# Substitutions in a nanobody against ribosomal protein uL18

Target, large ribosomal subunit protein uL18 from Bartonella henselae: MVSSKDIIQRRARRVRRRIKMVSGNRLRLSIYRSNQNIYAQIIDDLRGCTLVSASTLDGDLKKSLKSGSDKEAAFAVGKLIAERAKKAGVNEVVFDRGAYVYHGRVKALAEAAREGGLNF

Starting nanobody, numbered sequentially rather than by an antibody scheme: QVQLVESGGGLVQAGGSLRLSCAVSGRISSNDFMGWFRQAPGKEREFVATIPWRGDFRLYADSVKGRFTISRDTAKNMVFLQMNSLKIEDTALYYCAVIPERGVMASDPVEKVDYWGQGTQVTVSS

This is the structural model for those sequences.
């Protein structure tokens, strides 16, 4: 026998589940820039974890790059993070440039990530 | 001179959580990374997680992704490792470390560490 209270509780759980499904777990493409290197990561802020990352220190890039601090290196990191995101099933992100101006290395990374298939 | 003192280890059931702390004394370069490593009985010390001293980038070993979170509080000179969904294979002595930037993602990251802590024991029981 299902009570009126049980019916109300089941509806509430269904509504909460639907709200969570449509609220959007927006994944965040975050950039960190040191003097010698550039780093990118895709963060799930709801879980507090990093899903994928890439940097100029990656072995995949370090062998072919002359510098970790120029636009060419930033472009390479952008391509790599997009490739890794695709393998992890990540297609859409919010670009988080932090305190950096959208210019130079930051712009190069973002453009490369878009070319690699990330939507933002 | 840098000294690192870990705390927060202990005995915990599988599926449980622990939070490790590392008190940092001395000067840490803004380009240095802080890290956690671990050594299980009979095994070599292995990388767990790292974060730059200044900045918001985090790198994890595959075995702990989605379960562990590294963080830091530079105002308090503290580094943390939040460990969730603990497994028996997470049983190890956990070390706080200072890693120069060029040692991050190295093929042998243990060899690149500048400073080690004394370690704190984490034991996960079934």
């Amino acid at each position: 026998m299902v009570s009126s209270k049980d019916i109300i509780q089941r509806r509430a759980r269904r509504v909460r589940r639907r709200i969570k499904m449509v609220s959007g777990n927006r994944l965040r493409l975050s950039i960190y820039r040191s003097n010698q290197n550039i780093y990118a990561q895709i963060i799930d802020d709801l879980r507090g974890c990093t899903l994928v990352s890439a940097s100029t220190l990656d072995g995949d890039l370090k062998k072919s790059l002359k510098s970790g601090s120029d636009k060419e290196a930033a472009f390479a990191v952008g391509k790599l993070i997009a490739e890794r995101a695709k393998k992890a099933g990540v297609n859409e992100v919010v670009f988080d440039r932090g305190a950096y101006v959208y210019h130079g290395r930051v712009k190069a990374l973002a453009e490369a990530a878009r070319e690699g298939g990330l939507n933002f | 001179q840098v000294q690192l003192v870990e705390s927060g280890g202990g005995l915990v059931q599988a599926g449980g959580s622990l939070r490790l702390s590392c008190a940092v004394s001395g000067r840490i370069s803004s380009n240095d990374f802080m890290g956690w490593f671990r050594q299980a009985p009979g095994k070599e010390r292995e990388f767990v997680a790292t974060i730059p001293w200044r900045g918001d980038f985090r790198l994890y070993a595959d075995s702990v992704k989605g379960r562990f979170t590294i963080s830091r509080d530079t105002a308090k000179n503290m580094v943390f490792l939040q460990m969730n969904s603990l497994k028996i294979e997470d049983t190890a002595l956990y070390y706080c470390a200072v890693i120069p930037e060029r040692g991050v993602m190295a093929s042998d990251p243990v060899e690149k560490v500048d400073y080690w802590g004394q370690g704190t024991q984490v034991t996960v029981s079934s």

The site centres on target strands carrying Y32, Y39, Q41 and S53, flanked by loop residues S34, N37 and L57. The binder's CDR1 and CDR2 meet the strands, while CDR3 reaches the loops. All structures and binding effects here are computed, not measured. Each variant is compared with the template, the best design so far.

## F33W and M105F

What do F33W and M105F do to binding?

Prediction: It becomes much weaker.

In the template, binder F33 rests on target Y39, and binder M105 on target L57 and D58. The bulkier variant has no reliable pose, so the cause is unclear.

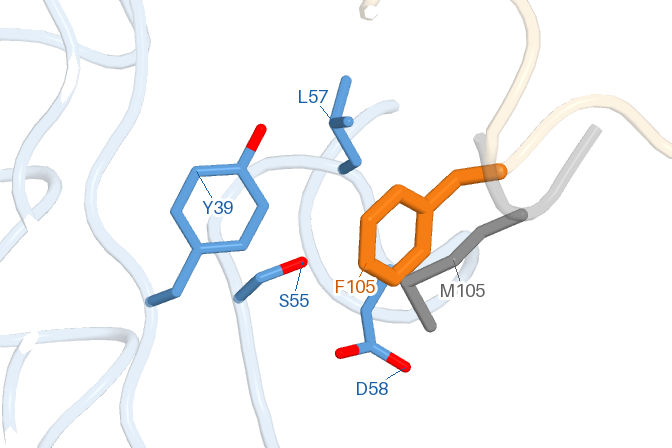
M105F on the template's pose near target Y39, L57 and D58, with the old side chain gray, the new orange and target residues blue. Here and below, any dashes link polar atoms that lie close in one sampled model; the text counts only contacts that most of the models share.

## R54Y and R58Y

Does the R54Y/R58Y variant bind more tightly or more loosely?

Prediction: Neither; it binds about as well.

Binder position 54 trades a backbone hydrogen bond to target Y32 for packing against target K5, D6 and Q9. Binder Y58 retains the backbone bond to target Q41 and adds contact with target I43. Binder D56 swaps its Q41 bond for a salt bridge with target R16. These exchanges may cancel out.

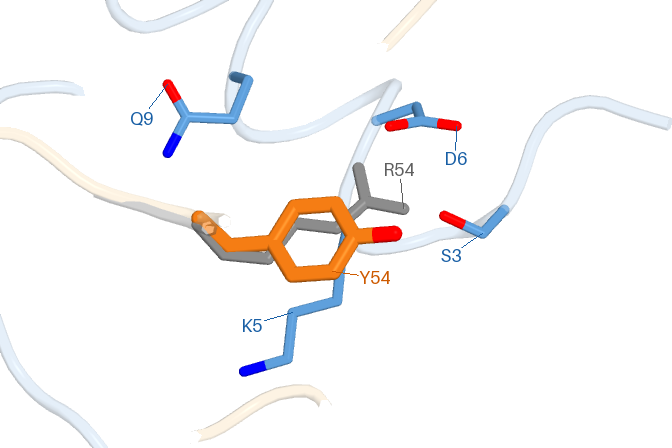
R54Y near target K5, D6 and Q9, with the template laid onto the new pose.

## F57P, L59A and E101Q

Do F57P, L59A and E101Q tighten binding?

Prediction: No, it is far weaker.

Binder F57 normally spans target Y32, Y39, A40, Q41 and S53, while binder L59 only grazes S53. Binder E101 hydrogen-bonds to target S34, N37 and Y39. No dependable pose emerges, plausibly because both main anchors change.

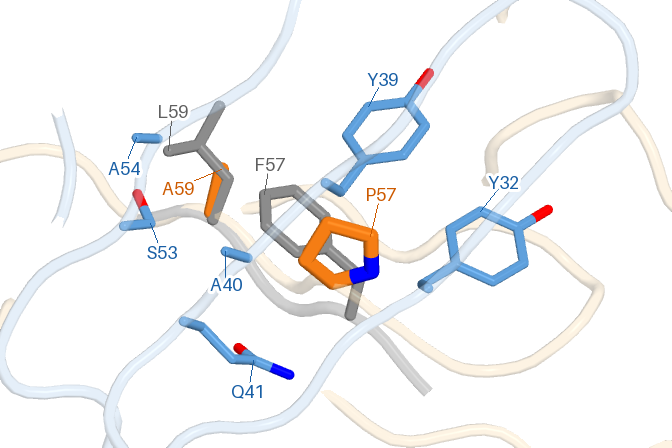
F57P and L59A on the template's pose near target Y32, Y39, Q41 and S53.

## F33G and D56S

How do F33G and D56S affect binding?

Prediction: It weakens sharply.

Glycine removes the binder ring lying on target Y39, and serine replaces a residue with a backbone bond to target Q41. The pose is uncertain, but losing the ring is a plausible cost.

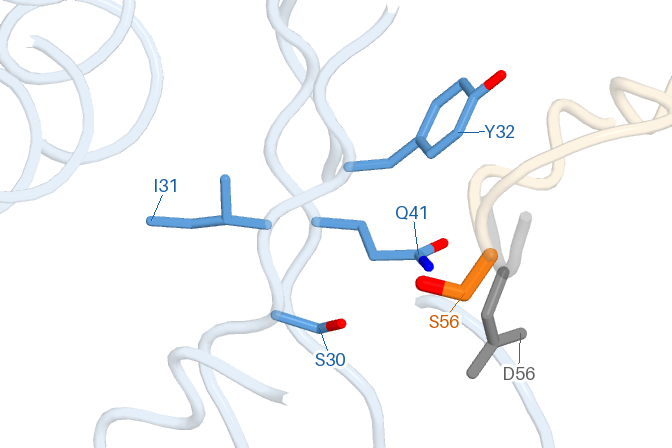
D56S on the template's pose near target Y32 and Q41.

## R54F and G55V

Is the R54F/G55V variant a tighter or looser binder?

Prediction: Tighter.

Binder F54 packs against target Y32 and Y39, replacing arginine's backbone bond. Where glycine only brushed Y32, binder V55 meets target Y39 and Q41. The pose shifts: binder N31 gains a hydrogen bond to Y32 and binder F33 reaches target L57, while binder P52 and F57 leave Y32. Nonpolar cover for the tyrosines probably helps. This variant becomes the template.

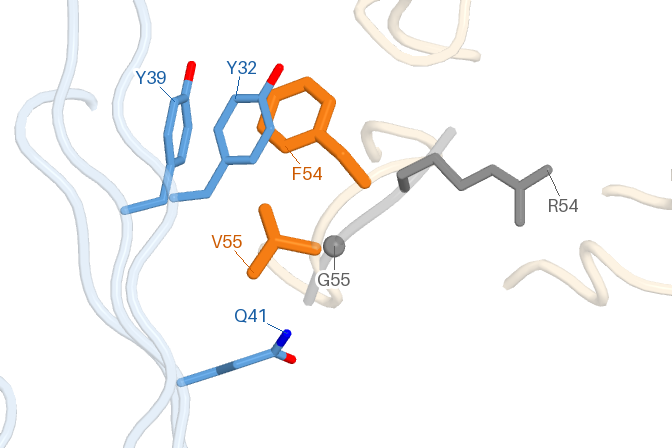
R54F and G55V near target Y32, Y39 and Q41, with the previous template laid onto the new pose.

## N31M and F54I

Do N31M and F54I improve on the template's binding?

Prediction: Yes, it is tighter.

Binder position 31 exchanges its hydrogen bond to target Y32 for packing on both Y32 and Y39. The smaller binder I54 touches only Y32. Methionine may take over the surface that phenylalanine vacates. Both substitutions carry forward.

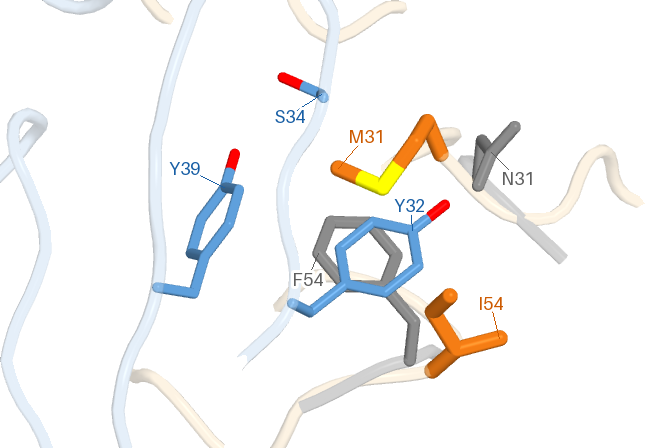
N31M and F54I near target Y32, S34 and Y39.

## M31N, P52L and V104M

What follows for binding from M31N, P52L and V104M?

Prediction: It becomes stronger.

Binder N31 regains its bond to target Y32, and L52 lies against target Y32 and Y39, where proline scarcely reached Y39. Valine at binder 104 only skimmed target L57 and K62; methionine packs on L57 and forms a backbone hydrogen bond with K62. Binder A106 also bonds to K62, though binder V55 and D56 lose some contacts. Longer nonpolar side chains seem to fill gaps in two places. This is the new template.

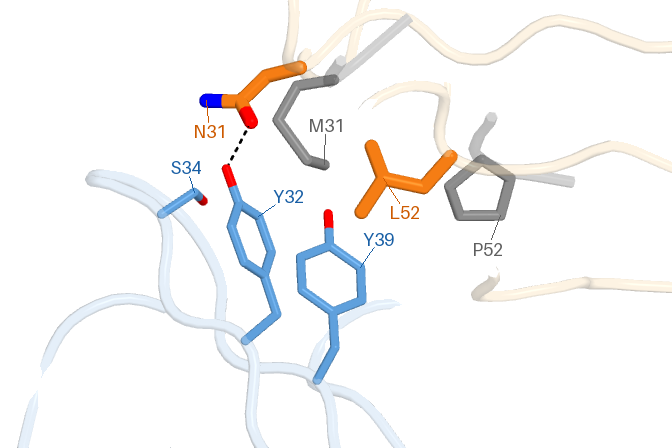
M31N and P52L near target Y32, S34 and Y39.

## F33K and R58W

Do F33K and R58W tighten or loosen binding?

Prediction: They loosen it greatly.

In the template, binder F33 bridges target Y39 and L57, while binder R58 hardly meets target S53. The variant cannot be placed reliably. A charged lysine probably suits F33's nonpolar surroundings poorly, though tryptophan may contribute.

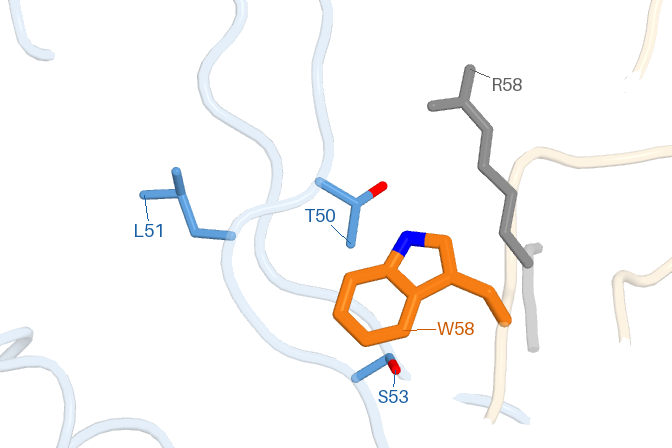
R58W near target T50, L51 and S53.

## V55W, E101Q and A106W

Does the V55W/E101Q/A106W variant bind more tightly?

Prediction: No, much more weakly.

Binder W55 spreads beyond valine's Y32 contact across target S30, I31, Y39, A40 and Q41. Binder Q101 keeps glutamate's hydrogen-bond partners but stops packing on target N37. Binder W106 loses the backbone bond to target K62, and binder M105 leaves target L57. Wider strand coverage apparently cannot offset a disturbed CDR3.

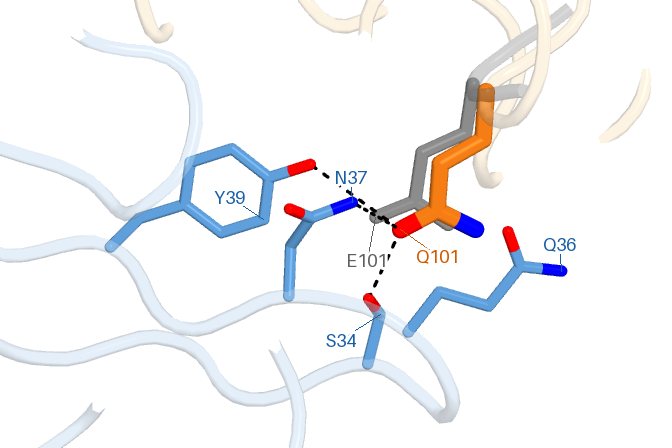
E101Q near target S34, N37 and Y39.

## F57L and M105V

What effect do F57L and M105V have on binding?

Prediction: It falls substantially.

Binder L57 keeps target Y39 and Q41 but misses target S53, A54 and S55, which phenylalanine covers. Binder V105 stays on target L57 and gains a backbone bond to target K62, but loses target Q36. Binder E101 also stops packing on target N37. Both smaller side chains may lack the necessary reach.

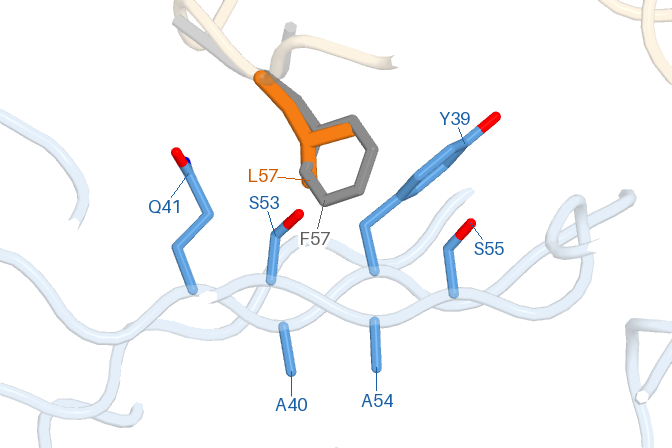
F57L near target Y39, Q41, S53, A54 and S55.

## F33P, I54M and A106V

Is binding tighter or looser with F33P, I54M and A106V?

Prediction: Far looser.

Binder positions 33 and 54 no longer hold steady contacts, giving up their packing on target Y39, L57 and Y32. Binder V106 loses alanine's backbone bond to target K62. Any of these losses could matter.

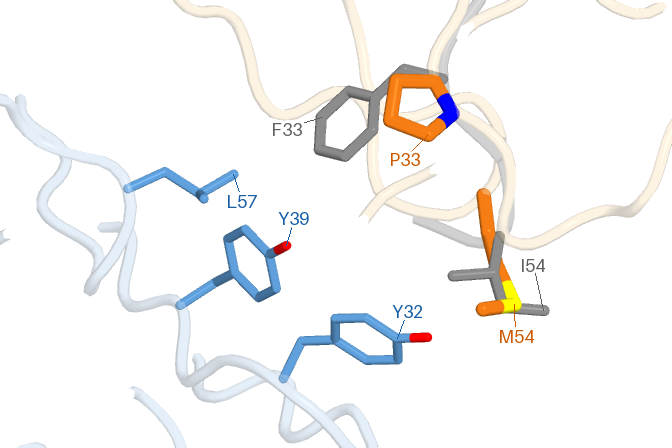
I54M and F33P near target Y32, Y39 and L57.

## F33W and F57Y

Do F33W and F57Y give tighter binding?

Prediction: No, it is essentially unchanged.

Binder W33 still bridges target Y39 and L57. Binder Y57 preserves phenylalanine's packing and adds hydrogen bonds to target A54 and S55, but binder M104 slips off target L57. The new bonds may merely repay that loss and the cost of shedding water. The template stays.

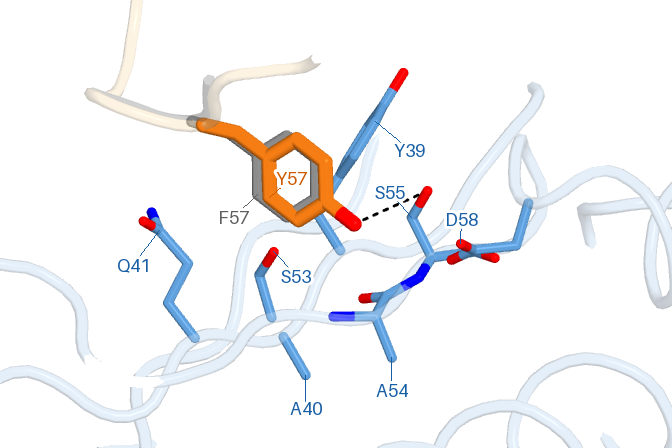
F57Y near target Y39, Q41, A54 and S55.

## I54N and M105F

How does binding respond to I54N and M105F?

Prediction: It becomes much weaker.

Binder N54 still packs on target Y32 and adds a hydrogen bond. Binder F105 keeps target L57 but trades target Q36 for K62. The contacts alone do not explain the drop. M105F is now shared by two poor variants, which makes it a suspect.

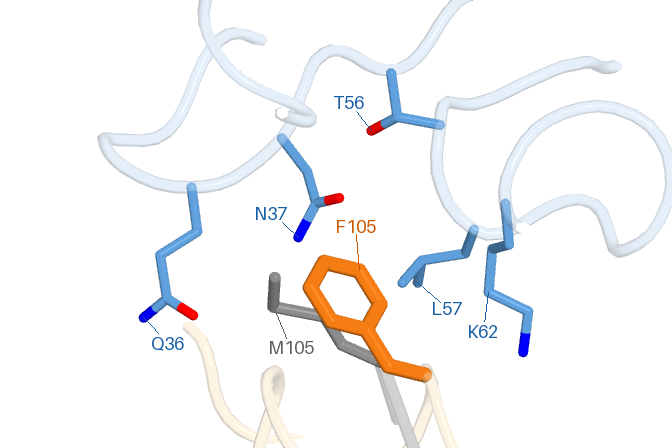
M105F near target Q36, L57 and K62.

## L52W and A106D

Does the L52W/A106D variant hold the target more tightly or more loosely?

Prediction: Much more loosely.

Both binder positions keep their partners: target Y32 and Y39 for 52, and target K62 for 106. However, binder N31 and I54 lose hold of Y32, perhaps because tryptophan crowds them away.

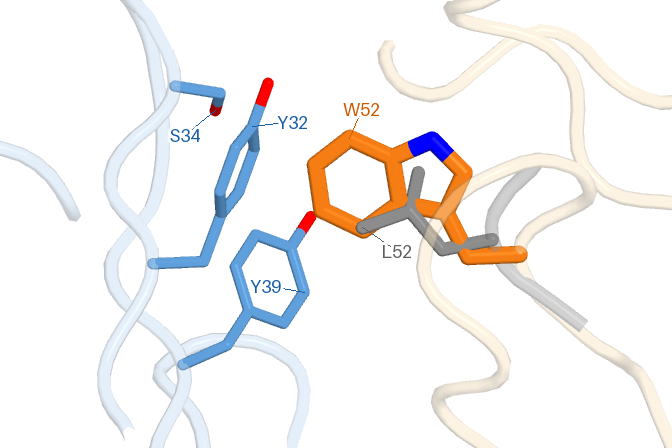
L52W near target Y32, S34 and Y39.

## I54W and E101Q

Do I54W and E101Q strengthen binding?

Prediction: No, they weaken it greatly.

Binder W54 finds no stable contact, whereas isoleucine rests on target Y32. Binder Q101 bonds to target S34, N35 and N37, losing the Y39 bond and N37 packing. Every variant with E101Q fares badly, suggesting a role for glutamate's charge, although it never changes alone.

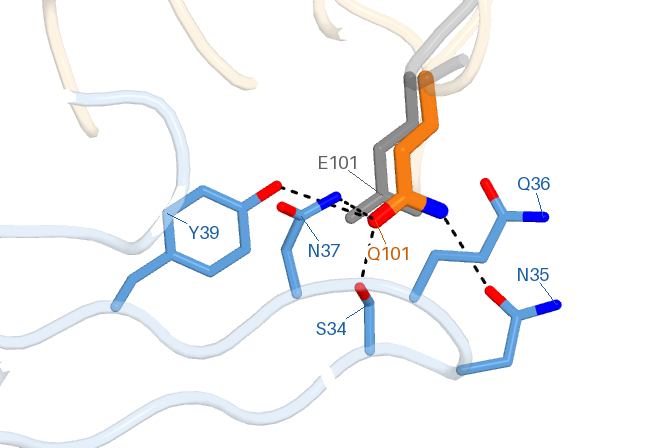
E101Q near target S34, N35, N37 and Y39.

## What this target wants

The best design carries P52L, R54I, G55V and V104M, and is predicted to bind far better than the start, with a confidently modelled interface.

Its sequence: QVQLVESGGGLVQAGGSLRLSCAVSGRISSNDFMGWFRQAPGKEREFVATILWIVDFRLYADSVKGRFTISRDTAKNMVFLQMNSLKIEDTALYYCAVIPERGMMASDPVEKVDYWGQGTQVTVSS

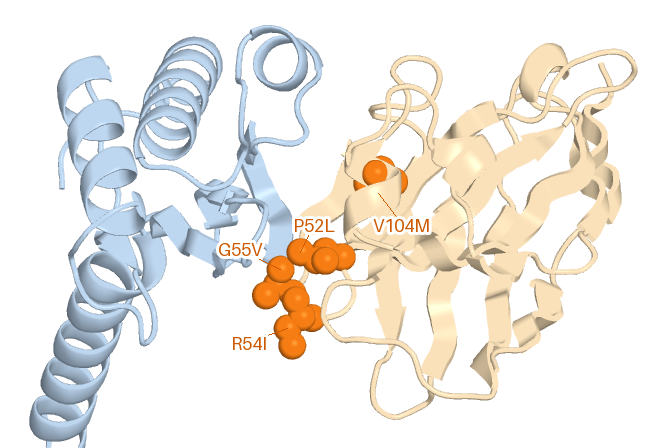
The final complex, with the target pale blue, the binder pale orange and side chains that differ from the start as orange spheres.

Because substitutions always come in groups, preferences at single positions are inferences. The predictions favor moderately sized nonpolar side chains around target Y32 and Y39, namely binder L52, I54 and V55, with N31 supplying a hydrogen bond. They favor aromatic rings at binder 33, bridging target Y39 and L57, and at binder 57, spanning the strands. Tryptophan and tyrosine, respectively, are tolerated together there.

In CDR3, they favor binder E101 for hydrogen bonds to target S34, N37 and Y39, flexible methionines at 104 and 105 against target L57, and a small A106 whose backbone bonds to target K62.

They argue against removing either aromatic ring, replacing binder E101, M105 or A106, or putting tryptophan at binder 52, 54 or 55. An added contact seems worth little when it costs neighbouring residues theirs.